# Mutating a nanobody against pyruvate kinase

Our target is pyruvate kinase from Bacillaceae, possibly just one domain of it.

Target sequence: MRNGVYTIDSIEKGQAKLLWREDESVEELMPIEKLGDAAKEGDLVRIESSETDVKIEFLKEETESIKEKIKAIKEQLLKRNQ

Starting nanobody, numbered sequentially along the chain: QVQLQESGGGLVQAGGSLRLSCAASGRISSIDLWGWFRQAPGKEREFVAAIGSGSGDTNYADSVKGRFTISRDNAKNTVYLQMNSLKPEDTAVYYCAAIIITLRGDVGVYWGQGTQVTVSS

Folding the sequences together gives this model.
Amino acid sequence: MRNGVYTIDSIEKGQAKLLWREDESVEELMPIEKLGDAAKEGDLVRIESSETDVKIEFLKEETESIKEKIKAIKEQLLKRNQ
Amino acid sequence: QVQLQESGGGLVQAGGSLRLSCAASGRISSIDLWGWFRQAPGKEREFVAAIGSGSGDTNYADSVKGRFTISRDNAKNTVYLQMNSLKPEDTAVYYCAAIIITLRGDVGVYWGQGTQVTVSS
Repeated sequence: MRNGVYTIDSIEKGQAKLLWREDESVEELMPIEKLGDAAKEGDLVRIESSETDVKIEFLKEETESIKEKIKAIKEQLLKRNQ
Repeated sequence: QVQLQESGGGLVQAGGSLRLSCAASGRISSIDLWGWFRQAPGKEREFVAAIGSGSGDTNYADSVKGRFTISRDNAKNTVYLQMNSLKPEDTAVYYCAAIIITLRGDVGVYWGQGTQVTVSS
């Protein structure tokens, strides 16, 4: 799989769908066991893969920052309609 | 730069249904939030619906809840708006918007050109 930052789009039936942030039409499936019990939809992960190994780093600060910005935007949109 | 194009608008009788599509093209990074907006003649543009990255991460204006459904197909870089039980009051130009947030925290907002929806009695 391509190196870089992915978003966990969904988790179903033990599989996580990962979207490559440089082009979200690039999808990868990964067993949830490789991501671990803490993986959630919307998390950002950095992946470095080789023929023998896949390294996964959770980008916690970036994930929280993006989620907070999205939440703020949504609140602003709903407030404008009211 | 991201380019957005709406389609699926048209003329429909009250009580009918339409499905709008909005496709992104260009160099498309991950889209963190899609939105649909509408503008009736002589009125301000208003929020209709939004969808984020996770399932169930949707929001609707009160005026469309239960009648409209937003969905996304990330493989096609496309967002949809299924509009059921249409009313004359839903007549407007419908716009899609895409919000891209960089890892550095920069927010980009991109708008489509709009598609006309007309609901007749």

Every structure and binding effect here is predicted by computer, and none is measured.

## Round 1: D32L/D57T

My guess from the prediction is that D32L/D57T greatly weakens binding. In the starting design, D32 in CDR1 forms a salt bridge with target R21 and rests against target I70, while D57 in CDR2 pairs with target K74. Both charges disappear, and the variant has no reliable pose. The lost bridges are plausible culprits, but we cannot separate them. We keep the start as the running best.

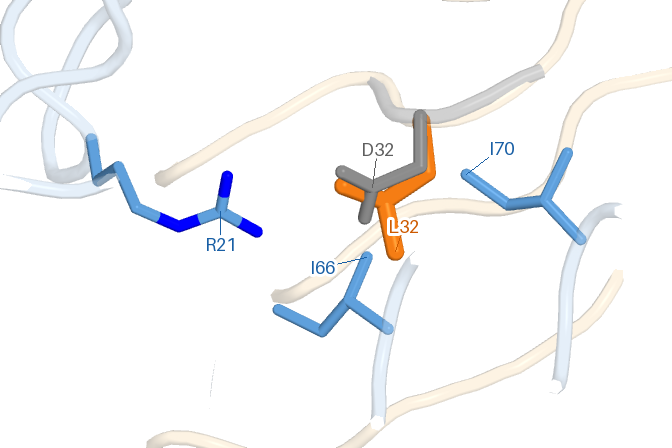
D32L overlaid on the earlier pose near target R21, I66 and I70, with the old side chain gray, the new one orange and target residues blue. Throughout, dashed lines are the polar contacts of just the one model drawn; the text goes by what most predictions agree on, which may be fewer bonds.

## Round 2: S29I/D32S

I flag S29I/D32S for a large predicted affinity loss. S29 in CDR1 only grazes target R21 and E22. Serine at 32 is polar, but has no charge to offer R21. Again the model cannot place the binder confidently, and the shared loss of D32 makes that residue a suspect.

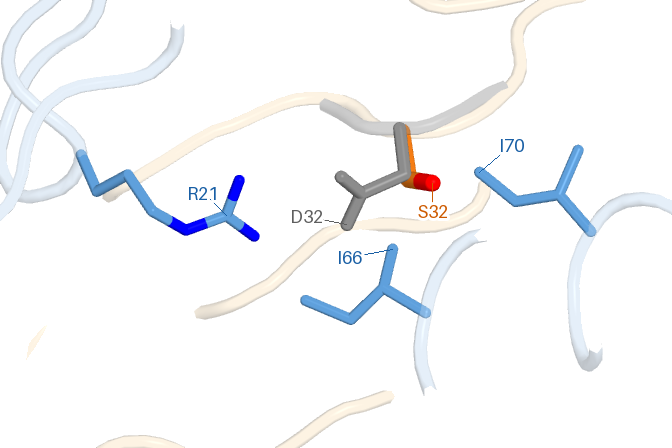
D32S overlaid on the earlier pose near target R21, I66 and I70.

## Round 3: R27H/S30Y

R27H/S30Y is predicted to outperform the running best. In CDR1, R27 has no steady partner, whereas histidine touches and hydrogen-bonds to target D23. S30 contacts target R21, including a backbone hydrogen bond. Tyrosine keeps that, spreads across target T7, D9 and L19, and hydrogen-bonds to D9.

Binder I28 also gains a backbone bond with target E24. The broader contact seems to outweigh losses elsewhere, including the salt bridges from binder D57 and R72. We carry both mutations forward.

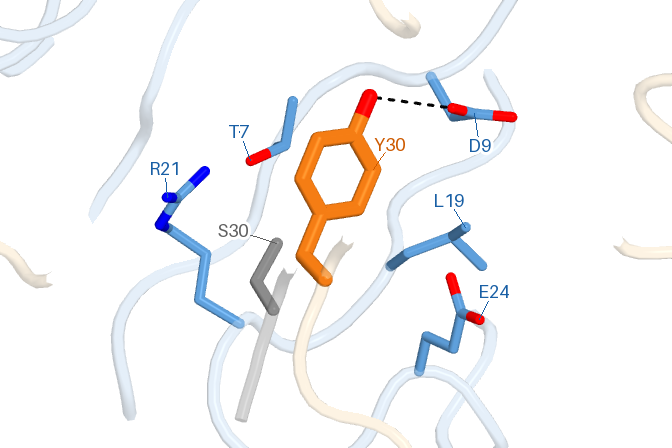
S30Y with target T7, D9, L19, R21 and E24.

## Round 4: I31Y/I101Q

With I31Y/I101Q, predicted affinity falls far below the running best. I31 in CDR1 only brushes target E24, but I101 in CDR3 nestles against the target helix at I66, K69 and I70, and its backbone bonds to R21. The variant yields no trustworthy pose. Polar glutamine probably suits that greasy patch poorly, though the bulky tyrosine may also interfere.

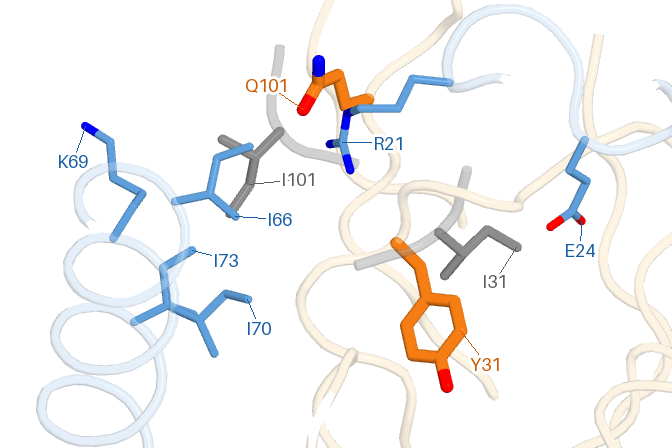
I101Q and I31Y overlaid on the earlier pose near target R21, E24, I66, K69, I70 and I73.

## Round 5: G54A

With G54A, the binder likely ranks above the running best. This CDR2 glycine skims target E41 and G42, and alanine adds faint contact with T7, I8 and D9, while binder N59 loses touch with target L78. The methyl may fill a small gap or steady the loop, but the contacts offer little explanation. We adopt A54.

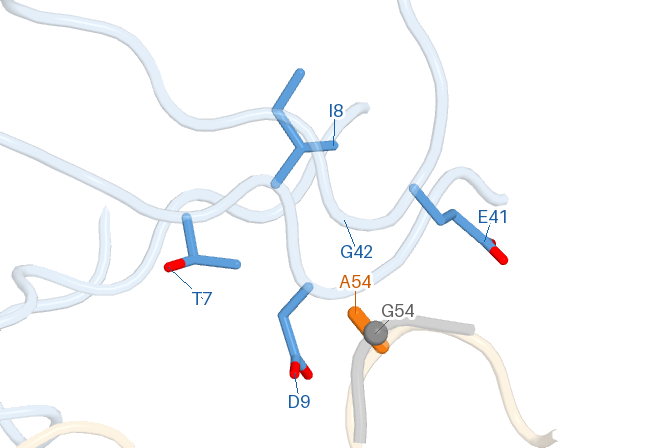
G54A with target T7, I8, D9, E41 and G42.

## Round 6: I28L/G105K

I expect I28L/G105K to weaken binding. Leucine in CDR1 makes the same contacts with target E24 as isoleucine. In CDR3, G105 has a backbone hydrogen bond to target K69; lysine loses it and merely grazes S65 and K69. Framework R72 also loses a salt bridge to target D9. Placing one lysine beside another may be the problem, so far as a paired change can tell us. We keep neither.

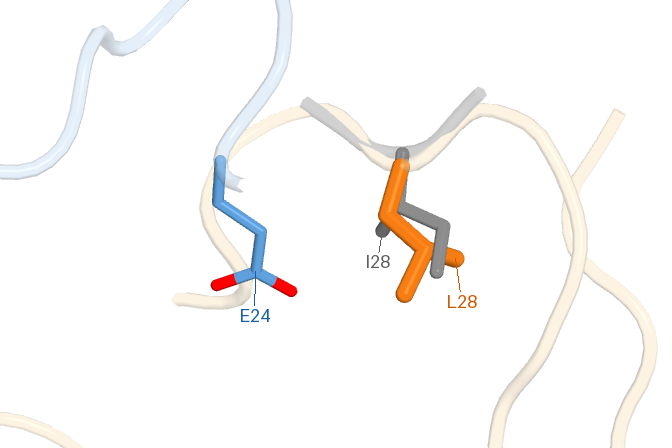
I28L with target E24.

## Round 7: D57E/I99V

I flag D57E/I99V as probably making no difference to predicted affinity. The longer glutamate in CDR2 keeps the backbone bond to target K74 and adds a salt bridge. In CDR3, the shorter valine nearly lets go of target I73, and binder I101 loses contact with target I70. Gain and loss may cancel, and the running best stands.

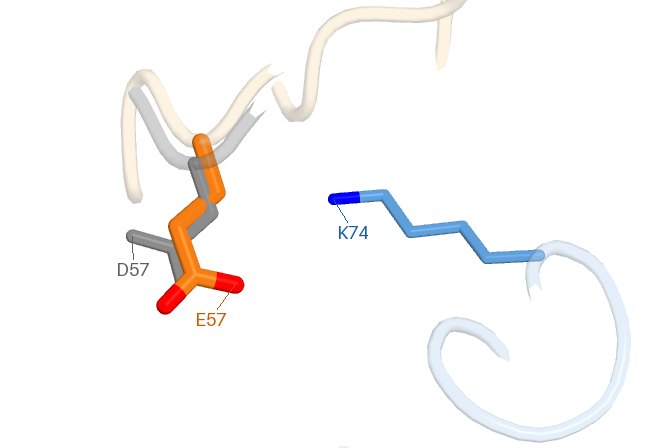
D57E with target K74.

## Round 8: A54Y

A54Y underperforms the running best in the prediction. Where alanine makes only light contact, tyrosine presses against target D9, E41, G42 and K67. Meanwhile, binder L33 loses target I73. I infer that the ring crowds this corner and disturbs a more useful hydrophobic contact. Alanine stays.

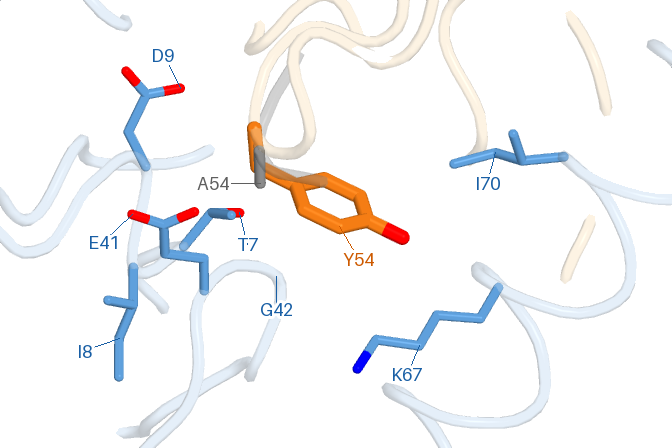
A54Y with target T7, I8, D9, E41, G42, K67 and I70.

## Round 9: Y30S/A54S

Computed affinity for Y30S/A54S drops sharply from the running best. Serine at 30 retains target R21 and finds a hydrogen bond to E24, but gives up T7, D9 and L19. Binder I28 loses its hold on E24 too. Serine at 54 touches the target only lightly, as alanine does. The missing tyrosine looks like the main cost, although it is not isolated here.

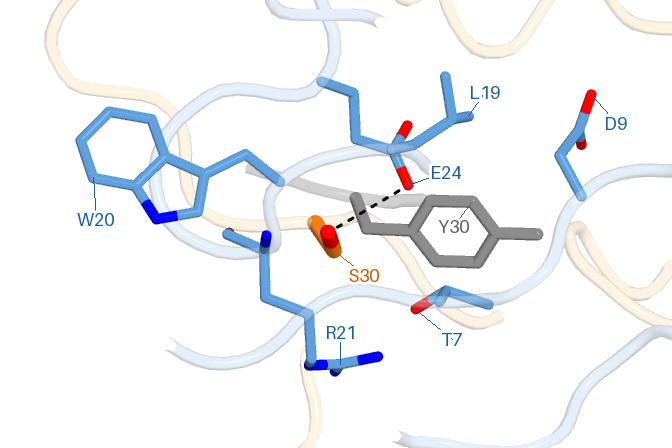
Y30S with target T7, D9, L19, W20, R21 and E24.

## Round 10: H27N

With H27N, the binder likely ranks alongside the running best. Asparagine loses histidine's hydrogen bond to target D23 and hardly reaches that residue. So this bond seems to matter little, which points toward Y30 as the source of the round 3 gain. We retain H27.

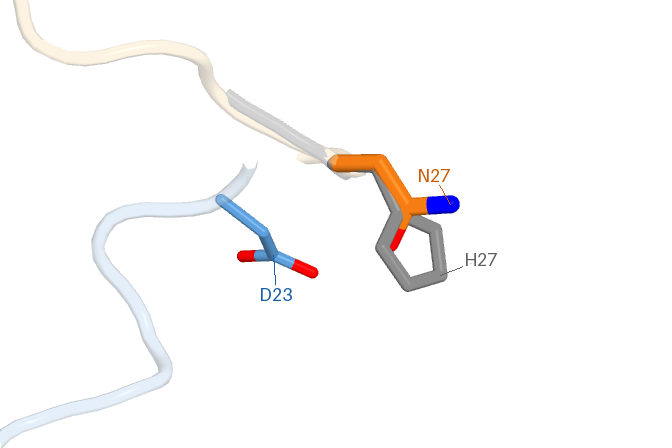
H27N with target D23.

## Round 11: G105P/V107N

My reading is that G105P/V107N weakens predicted binding severely. Proline has no backbone NH to donate, and position 105 loses its bond to target K69. V107 lies against target K69 and I73, which polar asparagine scarcely touches. CDR3 rearranges, with binder T102 bonding to K69 and L103 trading target V5 for E62 and I66, apparently without making up the loss.

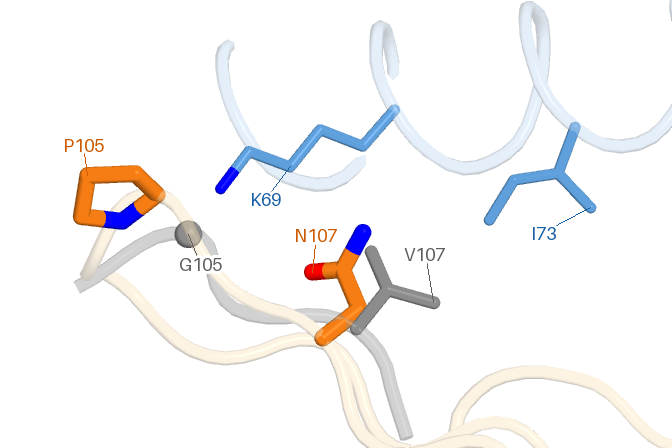
V107N and G105P with target K69 and I73.

## Round 12: S29F/A54G

I flag S29F/A54G for a predicted affinity gain. Serine at 29 only skims the target's R21 to E24 loop, whereas phenylalanine settles against E22. Binder Y30 and I31 gain contact with E24, and I31 adds a backbone bond to it, although CDR3 loses some contact with target I70 and I73.

Glycine at 54 just brushes target E41. Since alanine was favored earlier, F29 probably drives the gain by seating CDR1 more closely, but the pair does not prove it. Both go into the running best.

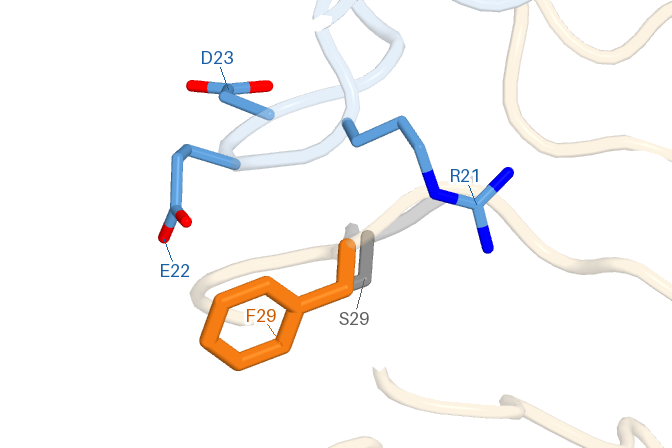
S29F with target R21, E22 and D23.

## Round 13: S53Y/G54N

S53Y/G54N is predicted to fall far short of the running best. Two small CDR2 residues with faint contacts become a tyrosine leaning on target E41 and G42 and an asparagine bonding to E41. But binder I28 and I31 lose packing against target E24, and Y30 against D9. Bulk here may push CDR1 out of place, so we keep the small residues.

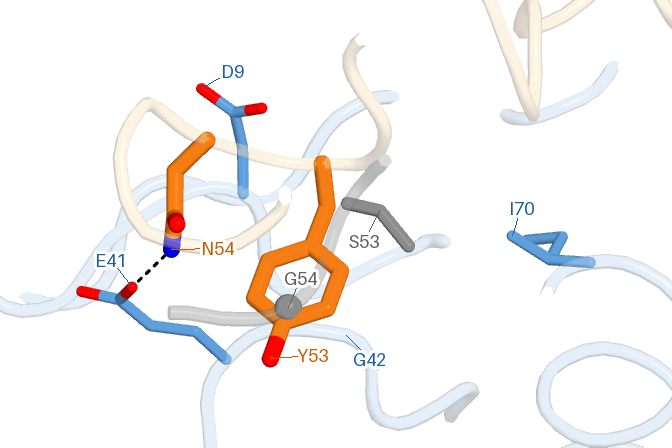
S53Y and G54N with target D9, E41, G42 and I70.

## Round 14: F29N/D32L

For F29N/D32L, modelled affinity is greatly diminished against the running best. This removes both the ring resting on target E22 and the charge paired with target R21. No dependable pose emerges, as with the earlier D32 replacements, and either loss could contribute.

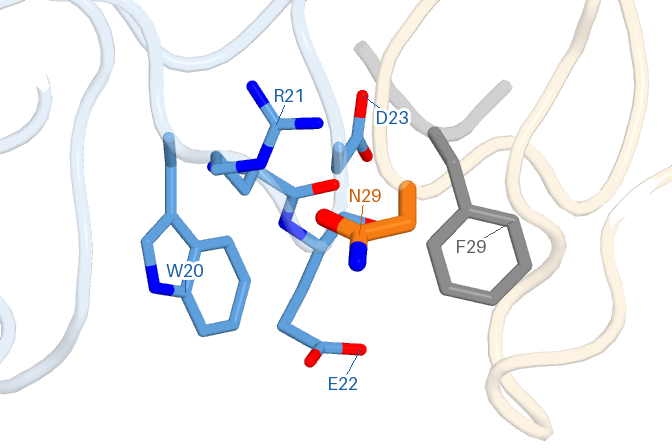
F29N overlaid on the earlier pose near target W20, R21, E22 and D23.

## Round 15: I28E/S55D

With I28E/S55D, the binder likely ranks far below the running best. I28 lies against target E24 and shares a backbone bond with it, while S55 in CDR2 sits near target E41. Each mutation puts an acid beside an acid. The pose is too uncertain to read, but repulsion is a reasonable inference.

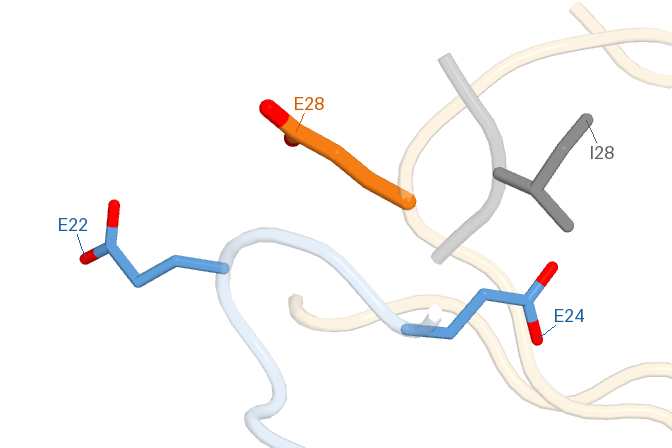
I28E with target E22 and E24.

## Round 16: I31R/N59S

I expect I31R/N59S to weaken binding substantially. Arginine keeps the backbone bond to target E24 and swaps isoleucine's packing for a salt bridge. In CDR2, N59 hydrogen-bonds to target K74 and touches L78, whereas serine barely reaches K74. Binder L33, F47 and D57 also lose contacts along that helix. One new salt bridge seems unable to offset a loosened helix face.

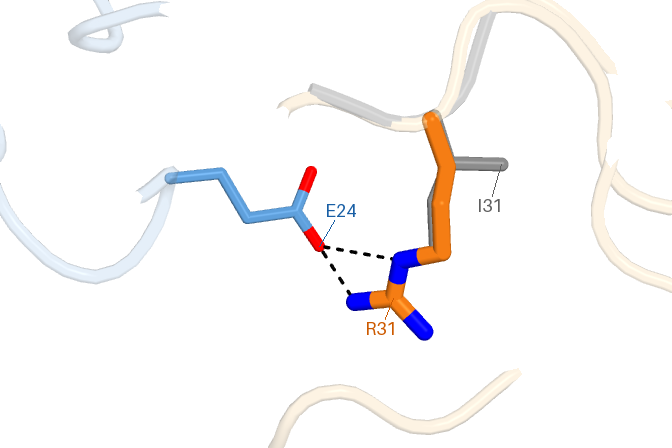
I31R with target E24.

## Round 17: I99P

I flag I99P for a large loss of predicted affinity. Isoleucine rests against target I73, and with proline the model finds no convincing pose. Valine was tolerated alongside D57E despite little contact with I73, so I suspect proline distorts the backbone at the base of CDR3.

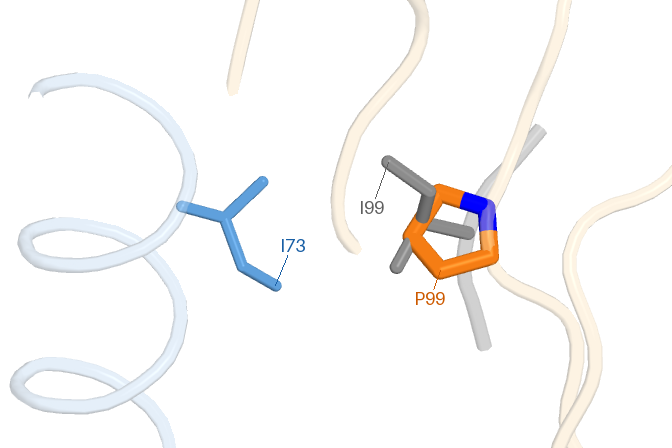
I99P overlaid on the earlier pose near target I73.

## Round 18: F29Y/D32E

In the prediction, F29Y/D32E trails the running best by a wide margin. Both changes look conservative: a hydroxyl on the ring beside target E22, and a longer acid facing target R21. Yet the pose becomes unreliable. The D32 bridge may need exact reach as well as charge, though the hydroxyl could also be responsible.

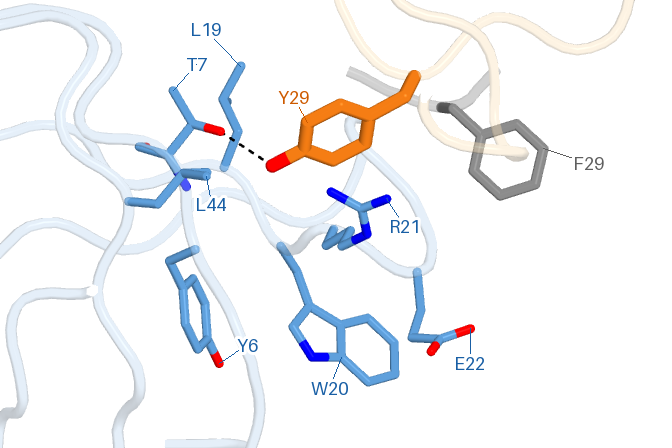
F29Y with target Y6, T7, L19, W20, R21, E22 and L44.

## Round 19: Y30F/S53G

Predicted affinity for Y30F/S53G is much lower than for the running best. Phenylalanine keeps target T7, L19, R21 and E24 but loses D9, including the hydrogen bond. Glycine replaces a lightly touching serine and may loosen CDR2, where D57 loses a salt bridge to target K74 and N59 loses target L78. The tyrosine hydroxyl probably matters, but glycine may share the blame.

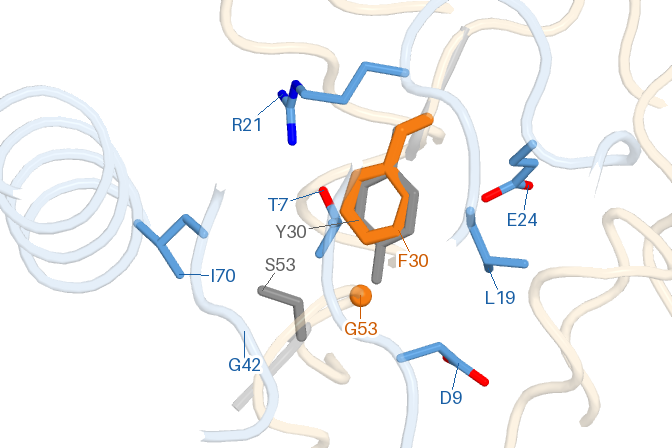
Y30F and S53G with target T7, D9, L19, R21, E24, G42 and I70.

## R27H/S29F/S30Y and what this target wants

The best design overall comes from round 12. It carries R27H/S29F/S30Y, with position 54 back at glycine, and is predicted to bind far better than the start, with a confidently modelled interface.

Final sequence: QVQLQESGGGLVQAGGSLRLSCAASGHIFYIDLWGWFRQAPGKEREFVAAIGSGSGDTNYADSVKGRFTISRDNAKNTVYLQMNSLKPEDTAVYYCAAIIITLRGDVGVYWGQGTQVTVSS

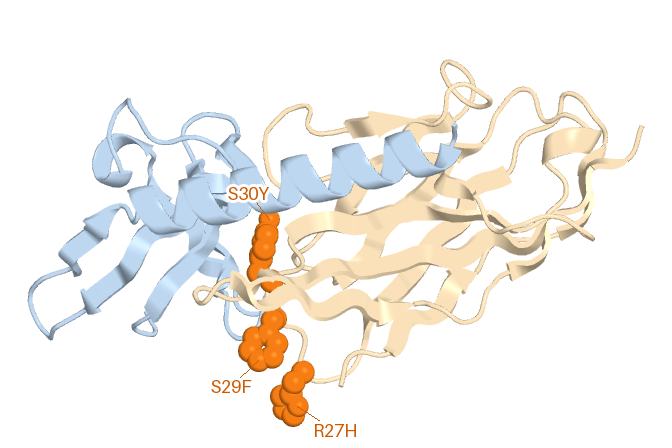
The whole final complex, with the target pale blue, the binder pale orange and side chains that differ from the start as orange spheres.

The predictions favor a CDR1 fitted closely to the target's R21 to E24 loop. That means phenylalanine at 29 against E22, isoleucines at 28 and 31 against E24, and tyrosine at 30 covering T7 and L19 while bonding to D9. Aspartate at 32 pairs with R21, and every variant replacing it fares badly, though always with a second mutation. Position 27 accepts histidine or asparagine.

Along the target's helical surface, the predictions favor hydrophobic side chains: binder L33 and I99 at I73, I101 at I66 and K69, and framework F37 and F47 at L77. Target K74 takes an acid at 57 and a hydrogen bond from N59. Around the edges, binder L103 meets target V5 and E62, framework R72 pairs with D9, and framework N74 and N77 bond to E24.

The predictions argue against bulk at 53 and 54, proline at 99 or 105, like charges placed together, and polar replacements for the hydrophobic residues of CDR3. Above all, they favor new contacts that leave the existing hold on the loop and helix intact.